Reading an interface, one trial at a time: a minibinder against a GrlR-type regulator

The target is GrlR, a negative regulator of type III secretion, here from Acidobacteriota; the sequence below may be just one domain of it. The binder is a minibinder, a single 72-residue chain.

Target sequence: MDGLWTTEFGSSTGIFGGGVAVFRDGKILGGDATYYYIGEYTLTGNAFKATLRISPFIEGAESVFKTVGRDLTLDLEGSLTSKDQAIAQGHPRGTPGLNFGAKLTRRA

The site is mostly strand. One stretch runs from E8 to G18, with S12 and T13 in a loop partway along. Beside it lie Q85 to Q89 and N99 to K103. The surface offers greasy and aromatic patches (F9, F16, I87, F100), several glycines, and two charges that matter here: negative E8 and positive K103.

Starting binder sequence: SEEKDKEKFLYLLRRAQANNLESEELFDKLVEVAKKFKSDEIVKEIKDAMKEGDKESLRKLFGKLFISVILN

The starting binder makes its contacts through helix 1 and helix 4. On helix 1, E7 forms a salt bridge with the target's K103, L13 and Q17 sit against F16, and R14 covers E8 and F16 while pairing its charge with E8. On helix 4, F66 lies over E8, F9, G10 and F16, I67 fits among S11, N99, F100 and G101, I70 and L71 cover the far edge, R59 meets G14, and E56 reaches K66.

Every structure and every verdict here is computed, not measured; whether any of these designs really binds is unknown. Each trial starts from the incumbent, the best design so far.

Problem: Suppose someone swapped in L13N + F62Y + F66R + I67E. L13 covers the target's F16, F62 only grazes it, F66 spans E8, F9, G10 and F16, and I67 sits among S11, N99, F100 and G101. Would that be an upgrade for predicted binding?

Solution: No, a steep predicted downgrade, and the incumbent stays. The model can't place this variant with confidence, so its new contacts can't be read. A likely reason is that R66 and E67 bring charge to spots where greasy side chains had met a largely uncharged surface.

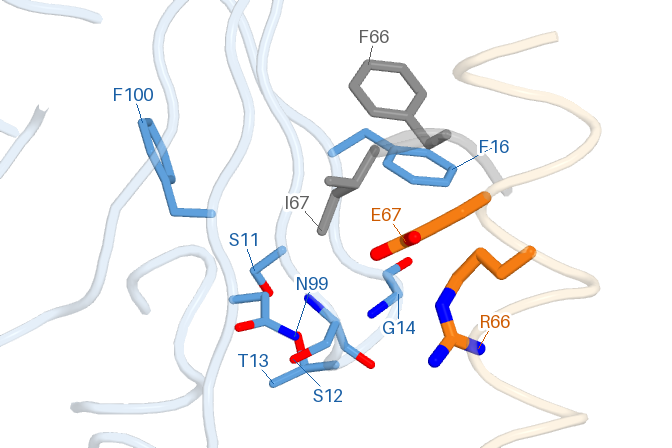
F66R and I67E (orange) laid onto the earlier design's pose, with the old side chains in gray and target residues including S11, F16, N99 and F100 in blue. Each close-up shows one of several predicted models, with close polar atoms joined by dashes; some don't hold up in repeat predictions, and the text doesn't count them.

Problem: Would ordering E56Y + F66I + L71K give me a better binder than I have now, as far as the model can tell? All three are on helix 4: E56 holds a salt bridge with the target's K66, F66 covers F16 and its neighbors, and L71 rests on Q89.

Solution: No, a much worse binder by prediction, so none of it is carried forward. The modelled complex is too uncertain to show what replaced the old contacts. I66 is smaller than phenylalanine and has no ring, which may leave the patch around F16 less well covered.

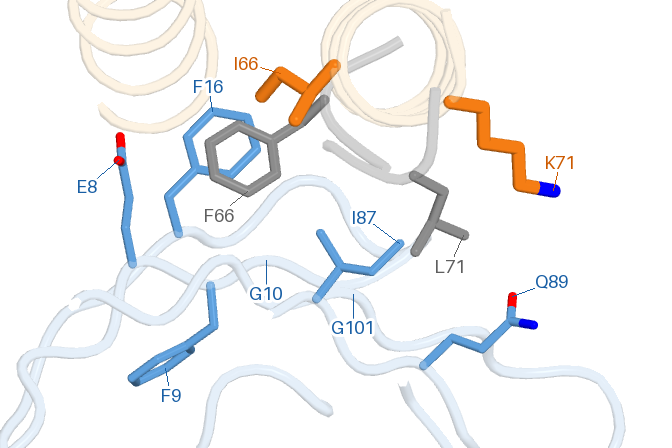
F66I and L71K laid onto the earlier design's pose, near the target's F9, F16, I87 and Q89.

Problem: Consider E3N + L10F + R59M + F66V. On helix 1, E3 and L10 have no steady contact with the target. On helix 4, R59 sits against G14 and F66 covers E8, F9, G10 and F16. Does the set raise, lower, or preserve predicted binding?

Solution: It lowers it, plainly though less drastically than a collapse, and the incumbent stays. The new pose is unclear. V66 is much smaller than the phenylalanine it replaces, so lost coverage is again a reasonable guess, but four mutations moved together and none can be singled out.

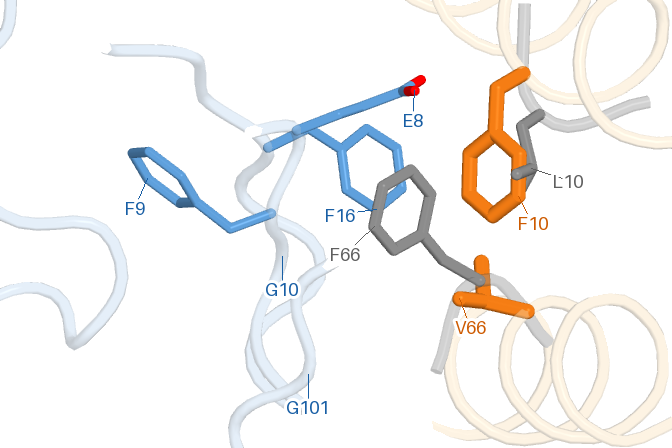
F66V and L10F laid onto the earlier design's pose, near the target's E8, F9, G10 and F16.

Problem: I'd be very thankful if you could tell me whether the E3Q + R14V + E56D variant loses or gains predicted affinity relative to the incumbent. E3 touches nothing steadily, R14 covers the target's E8 and F16 and forms a salt bridge with E8, and E56 pairs with K66.

Solution: It loses a great deal of predicted affinity, and the incumbent stays. No trustworthy pose comes back. V14 is both small and uncharged, so it can neither pair with E8 nor cover as much surface as arginine did; that may be part of the cost.

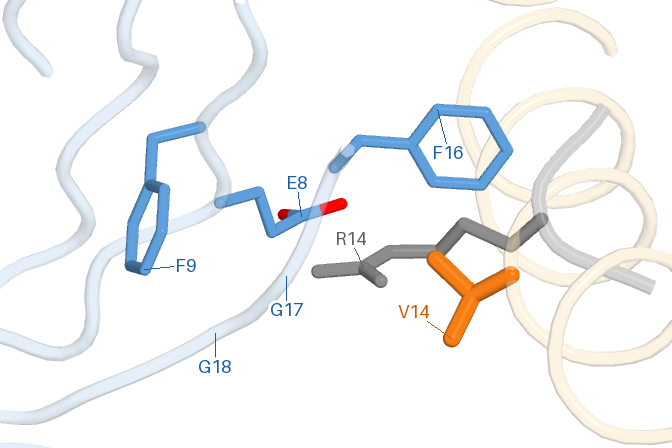
R14V on helix 1, near the target's E8, F16 and G17.

Problem: Should I prioritize E7K + R14L + R59L + K60A when choosing which binders to make? E7 forms a salt bridge with the target's K103, R14 pairs with E8 and covers F16, R59 rests on G14, and K60 just brushes S12.

Solution: No, deprioritize it; predicted binding falls sharply, and nothing is kept. The model is unsure how this variant would sit. The plainest suspect is K7, which turns an attraction to K103 into a meeting of two positive charges, though the other three mutations could share the blame.

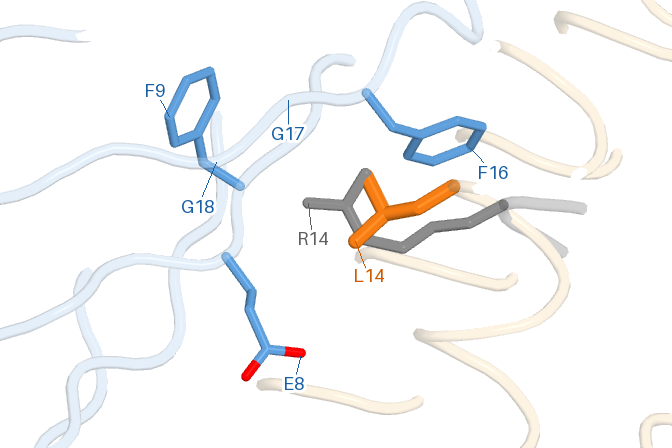
R14L on helix 1, near the target's E8, F16 and G17.

Problem: Suppose someone swapped in L10M + D28S + K35S + I67M. L10 on helix 1 and D28 and K35 on helix 2 have no steady target contact, while I67 on helix 4 sits among S11, N99, F100 and G101. Would that be an upgrade for predicted binding?

Solution: No, a large predicted downgrade, and the incumbent stays. The pose is lost to uncertainty. The contacts don't explain a fall this big: methionine is greasy like isoleucine, and the other three positions weren't touching the target.

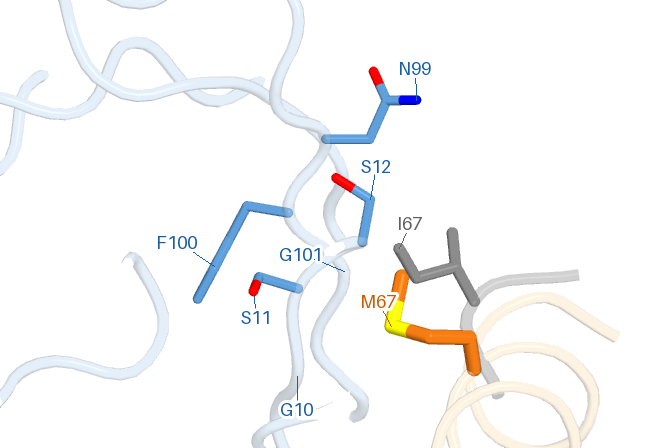
I67M on helix 4, near the target's S11, N99, F100 and G101.

Problem: Would ordering Q17V + R59N + I67Y give me a better binder than I have now, going by the model? Q17 on helix 1 lies against the target's F16, R59 meets G14, and I67 nestles among S11, N99, F100 and G101.

Solution: No, a far worse binder by prediction, so the incumbent stands. Its modelled contacts aren't reliable enough to describe. Y67 is considerably larger than isoleucine and may not fit in the same space, but the trial can't separate it from the other two.

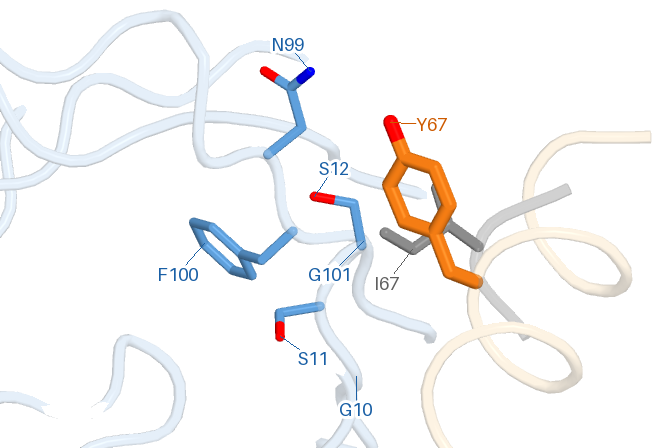
I67Y on helix 4, near the target's S11, N99, F100 and G101.

Problem: Consider L10I + L13I + R14F + E32S. L10 has no steady contact, L13 covers the target's F16, R14 covers E8 and F16 and pairs with E8, and E32 on helix 2 touches nothing. Does the set raise, lower, or preserve predicted binding?

Solution: It raises it, and all four mutations become part of the incumbent. In the model, I10 now reaches E8 and K103, I13 stays on F16, and F14 covers E8, F16 and G17. S32 remains out of contact. E3 picks up K103 and Q85, while E7 loses its salt bridge with K103. F14 gives up a charge but offers a broad aromatic face beside F16, which may be a good exchange.

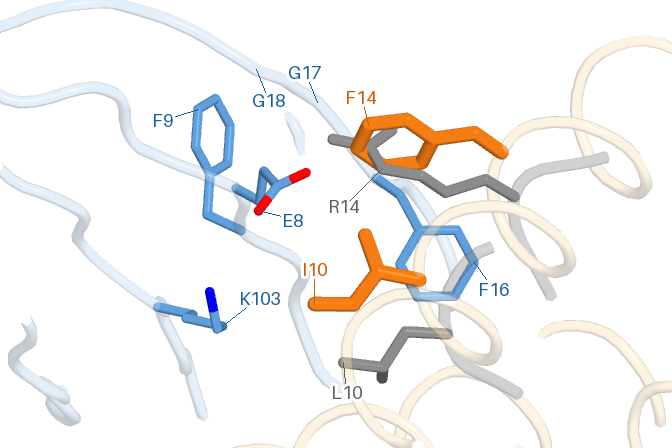
R14F and L10I on helix 1, near the target's E8, F16, G17 and K103.

Problem: I'd be very thankful if you could tell me whether the F62N + I67M variant loses or gains predicted affinity relative to the incumbent. F62 only skims the target's F16, and I67 now sits against S11, S12, N99 and F100.

Solution: It loses affinity, and by a wide margin in the prediction; the incumbent stays. No clear pose emerges. N62 puts a polar group where an aromatic ring had been, which may hurt, but I67M is present too and the two can't be told apart.

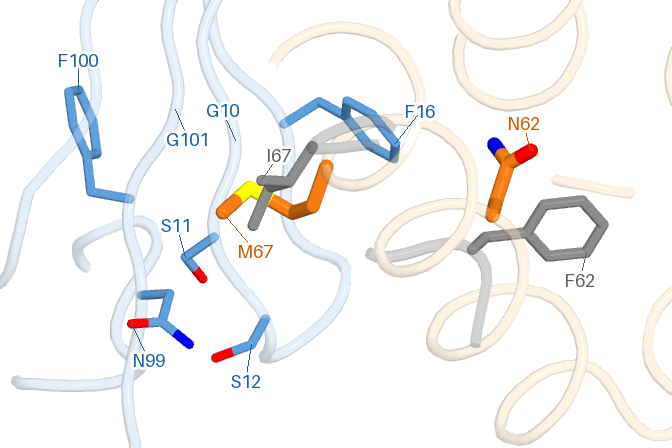
I67M and F62N on helix 4, near the target's S11, F16, N99 and F100.

Problem: Should I prioritize R59Q + L71A when choosing which binders to make? R59 rests on the target's G14, and L71 covers I87 and Q89.

Solution: No, deprioritize it; predicted binding falls, though not to the bottom, and the incumbent stays. This time the pose is readable. Q59 still meets G14, but A71 hardly reaches Q89 and no longer covers I87, as expected of a much smaller side chain. E3 also loses its contacts with Q85 and K103, for no obvious reason.

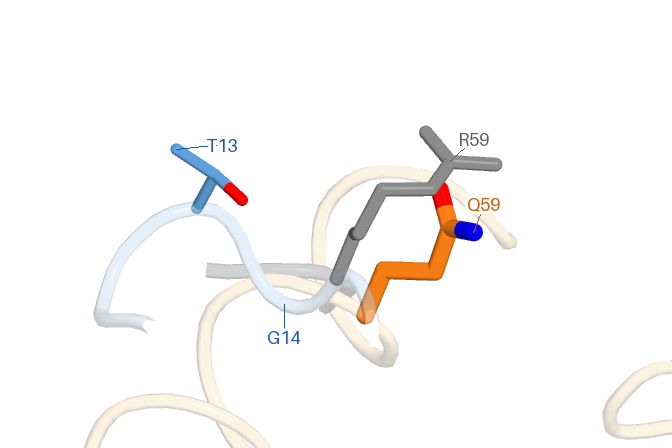
R59Q on helix 4, near the target's T13 and G14.

Problem: Suppose someone swapped in E7Q + I13L + E56L. E7 is only lightly in touch with the target's K103, I13 covers F16, and E56 forms a salt bridge with K66. Would that be an upgrade for predicted binding?

Solution: No, a severe predicted downgrade, and the incumbent stays. The variant's pose is not dependable. Q7 and L56 both give up negative charges near target lysines, which may matter more than the modest change of shape from I13 to L13.

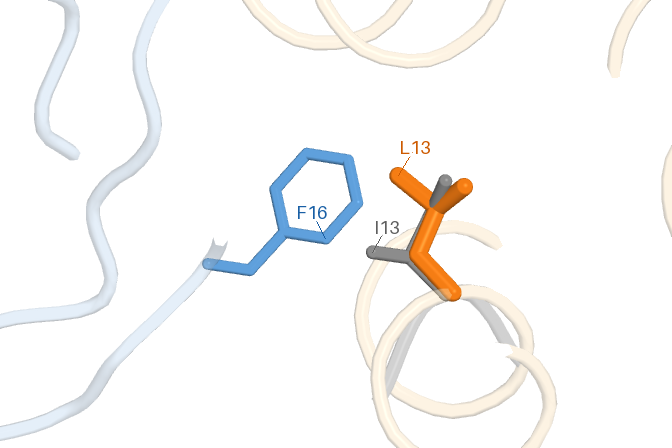
I13L on helix 1, near the target's F16.

Problem: Would ordering F62T + F66H give me a better binder than I have now, on the model's evidence? F62 barely meets the target's F16, while F66 covers F9, G10 and F16.

Solution: No, a far worse binder by prediction, and neither mutation is kept. The model doesn't settle on an arrangement. Both changes replace a greasy ring with something more polar, a plausible handicap beside F9 and F16.

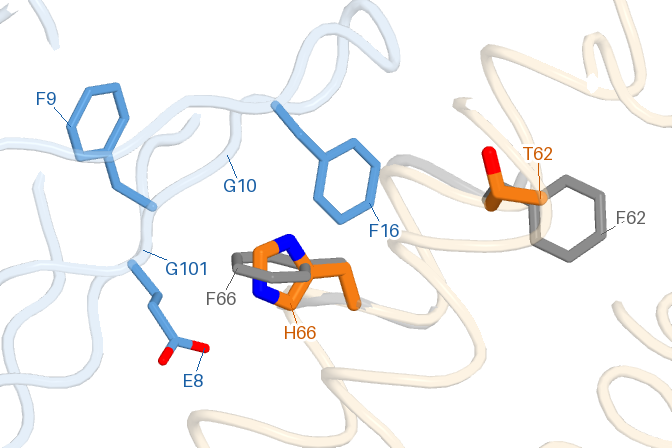
F66H and F62T on helix 4, near the target's F9, G10 and F16.

Problem: Consider K60M + L71F. K60 lightly touches the target's S12 and T13, and L71 covers I87 and Q89. Does the pair raise, lower, or preserve predicted binding?

Solution: It lowers it heavily, and the incumbent stays. There is no firm pose to inspect. F71 is greasy like leucine but bulkier, so crowding is possible; K60M may contribute as well.

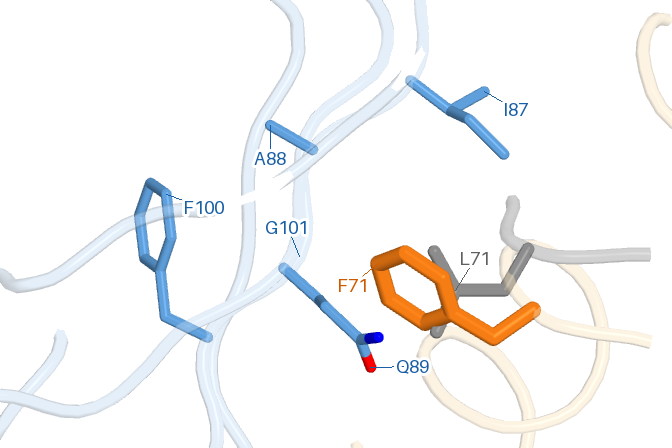
L71F on helix 4, near the target's I87, Q89 and F100.

Problem: I'd be very thankful if you could tell me whether the E7D + L21F variant loses or gains predicted affinity relative to the incumbent. E7 has only a light touch on the target's K103, and L21, in the loop after helix 1, has no steady contact.

Solution: It gains predicted affinity, and both mutations are carried forward. D7 forms a salt bridge with K103, though it also sits near the like charge of E8. F21 now lies against F16. R59 loses its contact with G14, and E3 its hydrogen bond to Q85. An added aromatic contact and a restored charge pair could together account for the gain, but the trial doesn't separate them.

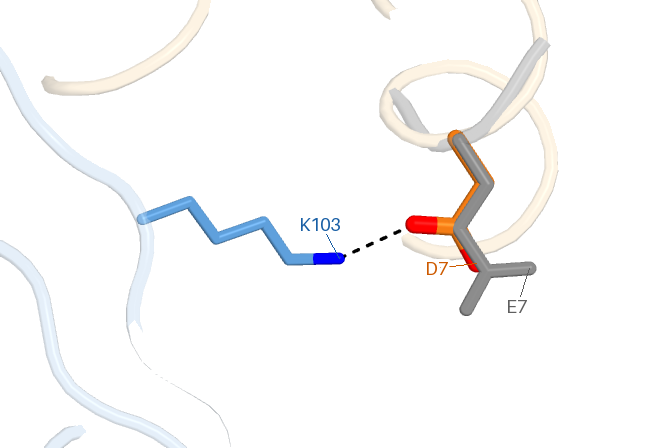
E7D on helix 1, near the target's K103.

Problem: Should I prioritize F21L + K60Y + F66A + L71V when choosing which binders to make? F21 rests on the target's F16, K60 grazes S12, T13 and G14, F66 covers F9, G10 and F16, and L71 covers I87 and Q89.

Solution: No, deprioritize it; predicted binding drops dramatically, and the incumbent stays. The model offers no settled pose. Three of the four changes shrink a side chain that touches the target, F66A most of all, so lost greasy coverage is a fair inference.

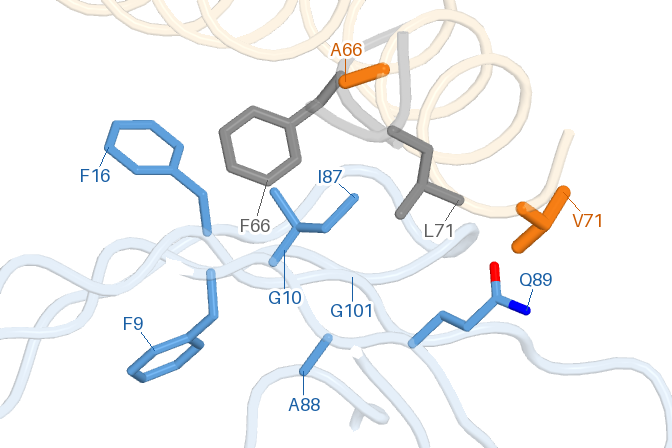
F66A and L71V on helix 4, near the target's F9, F16, I87 and Q89.

Problem: Suppose someone swapped in E25L + V31I + K36A. All three are on helix 2, and none has a steady contact with the target. Would that be an upgrade for predicted binding?

Solution: Yes, a predicted upgrade, and all three join the incumbent. None of the new residues touches the target either. Elsewhere, K60 settles on T13, I67 adds S12, and D7 is no longer close to E8, while L71 lets go of I87. These small shifts don't show how helix 2 produces the gain.

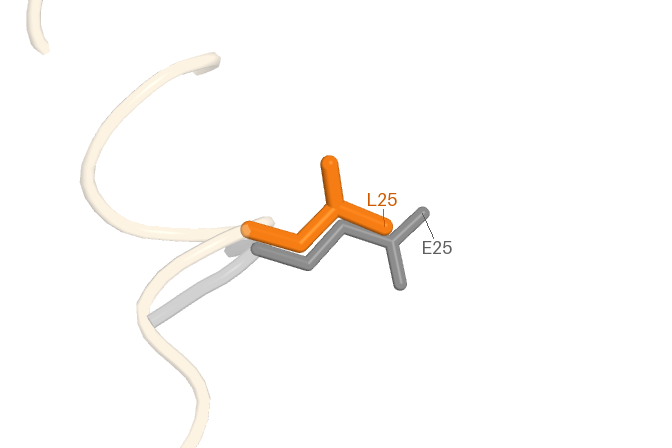
E25L on helix 2, with no target residue close enough to be drawn.

Problem: Would ordering F14K + A16Y + E24D + I70V give me a better binder than I have now, by the model's reckoning? F14 covers the target's E8, F16 and G17, I70 covers I87, A102 and K103, and A16 and E24 touch nothing steadily.

Solution: No, an equivalent binder by prediction, so the incumbent stays. K14 forms a salt bridge with E8 and its side chain hydrogen-bonds to the backbone of G17, but it leaves F16. V70 swaps I87 for G101, and L71 picks I87 up. Y16 and D24 stay out of contact. Charge pairing may roughly repay the lost aromatic cover at position 14.

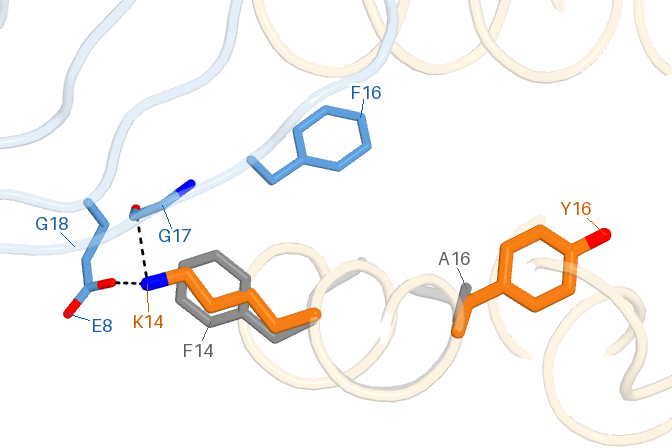
F14K and A16Y on helix 1, near the target's E8, F16 and G17.

The overall best is therefore the design from the helix 2 trial. It carries E7D, L10I, L13I, R14F, L21F, E25L, V31I, E32S and K36A, and is predicted to bind far better than the starting binder.

Final binder sequence: SEEKDKDKFIYLIFRAQANNFESELLFDKLISVAKAFKSDEIVKEIKDAMKEGDKESLRKLFGKLFISVILN

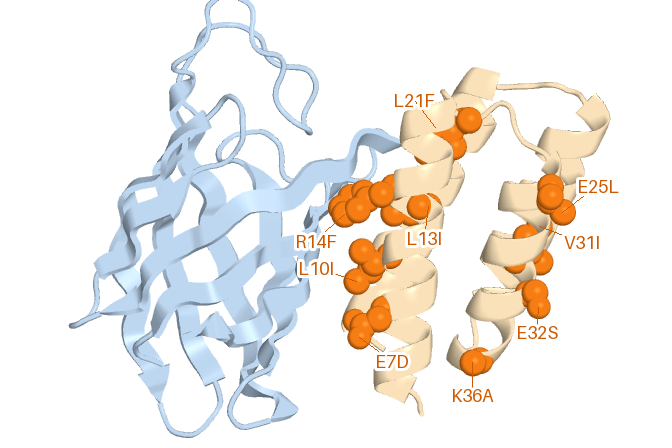
The whole final complex, with the target in pale blue, the binder in pale orange, and side chains that differ from the start as orange spheres.

What does this target want from a binder? The predictions favor a greasy, well-fitted center with charges at its edge. On helix 4, keep F66 over F9, G10 and F16: arginine, isoleucine, valine, histidine and alanine all appear in losing sets. Keep I67 near S11, S12, N99 and F100, since glutamate, tyrosine and methionine fare no better. L71 also looks best as leucine; lysine, alanine, phenylalanine and valine all come with losses. I70 seems more tolerant, as valine there accompanies an unchanged result.

On helix 1, isoleucine suits positions 10 and 13, and phenylalanine at 21 adds cover on F16. Position 14 accepts either a broad aromatic or a positive charge that can pair with E8, whereas valine and leucine appear only in losing sets. Near K103, favor acids: D7 and E3 both pair with it in the final model, and lysine or glutamine at position 7 comes with a loss.

Avoid burying charge in the greasy center, shrinking the side chains that cover F16, or casually replacing R59, whose side chain hydrogen-bonds to the backbone of G14. Most of these mutations were tried in groups, so each lesson is a lean, not a proof. Helix 2 is a reminder that residues far from the target can shift the prediction for reasons the contacts don't reveal.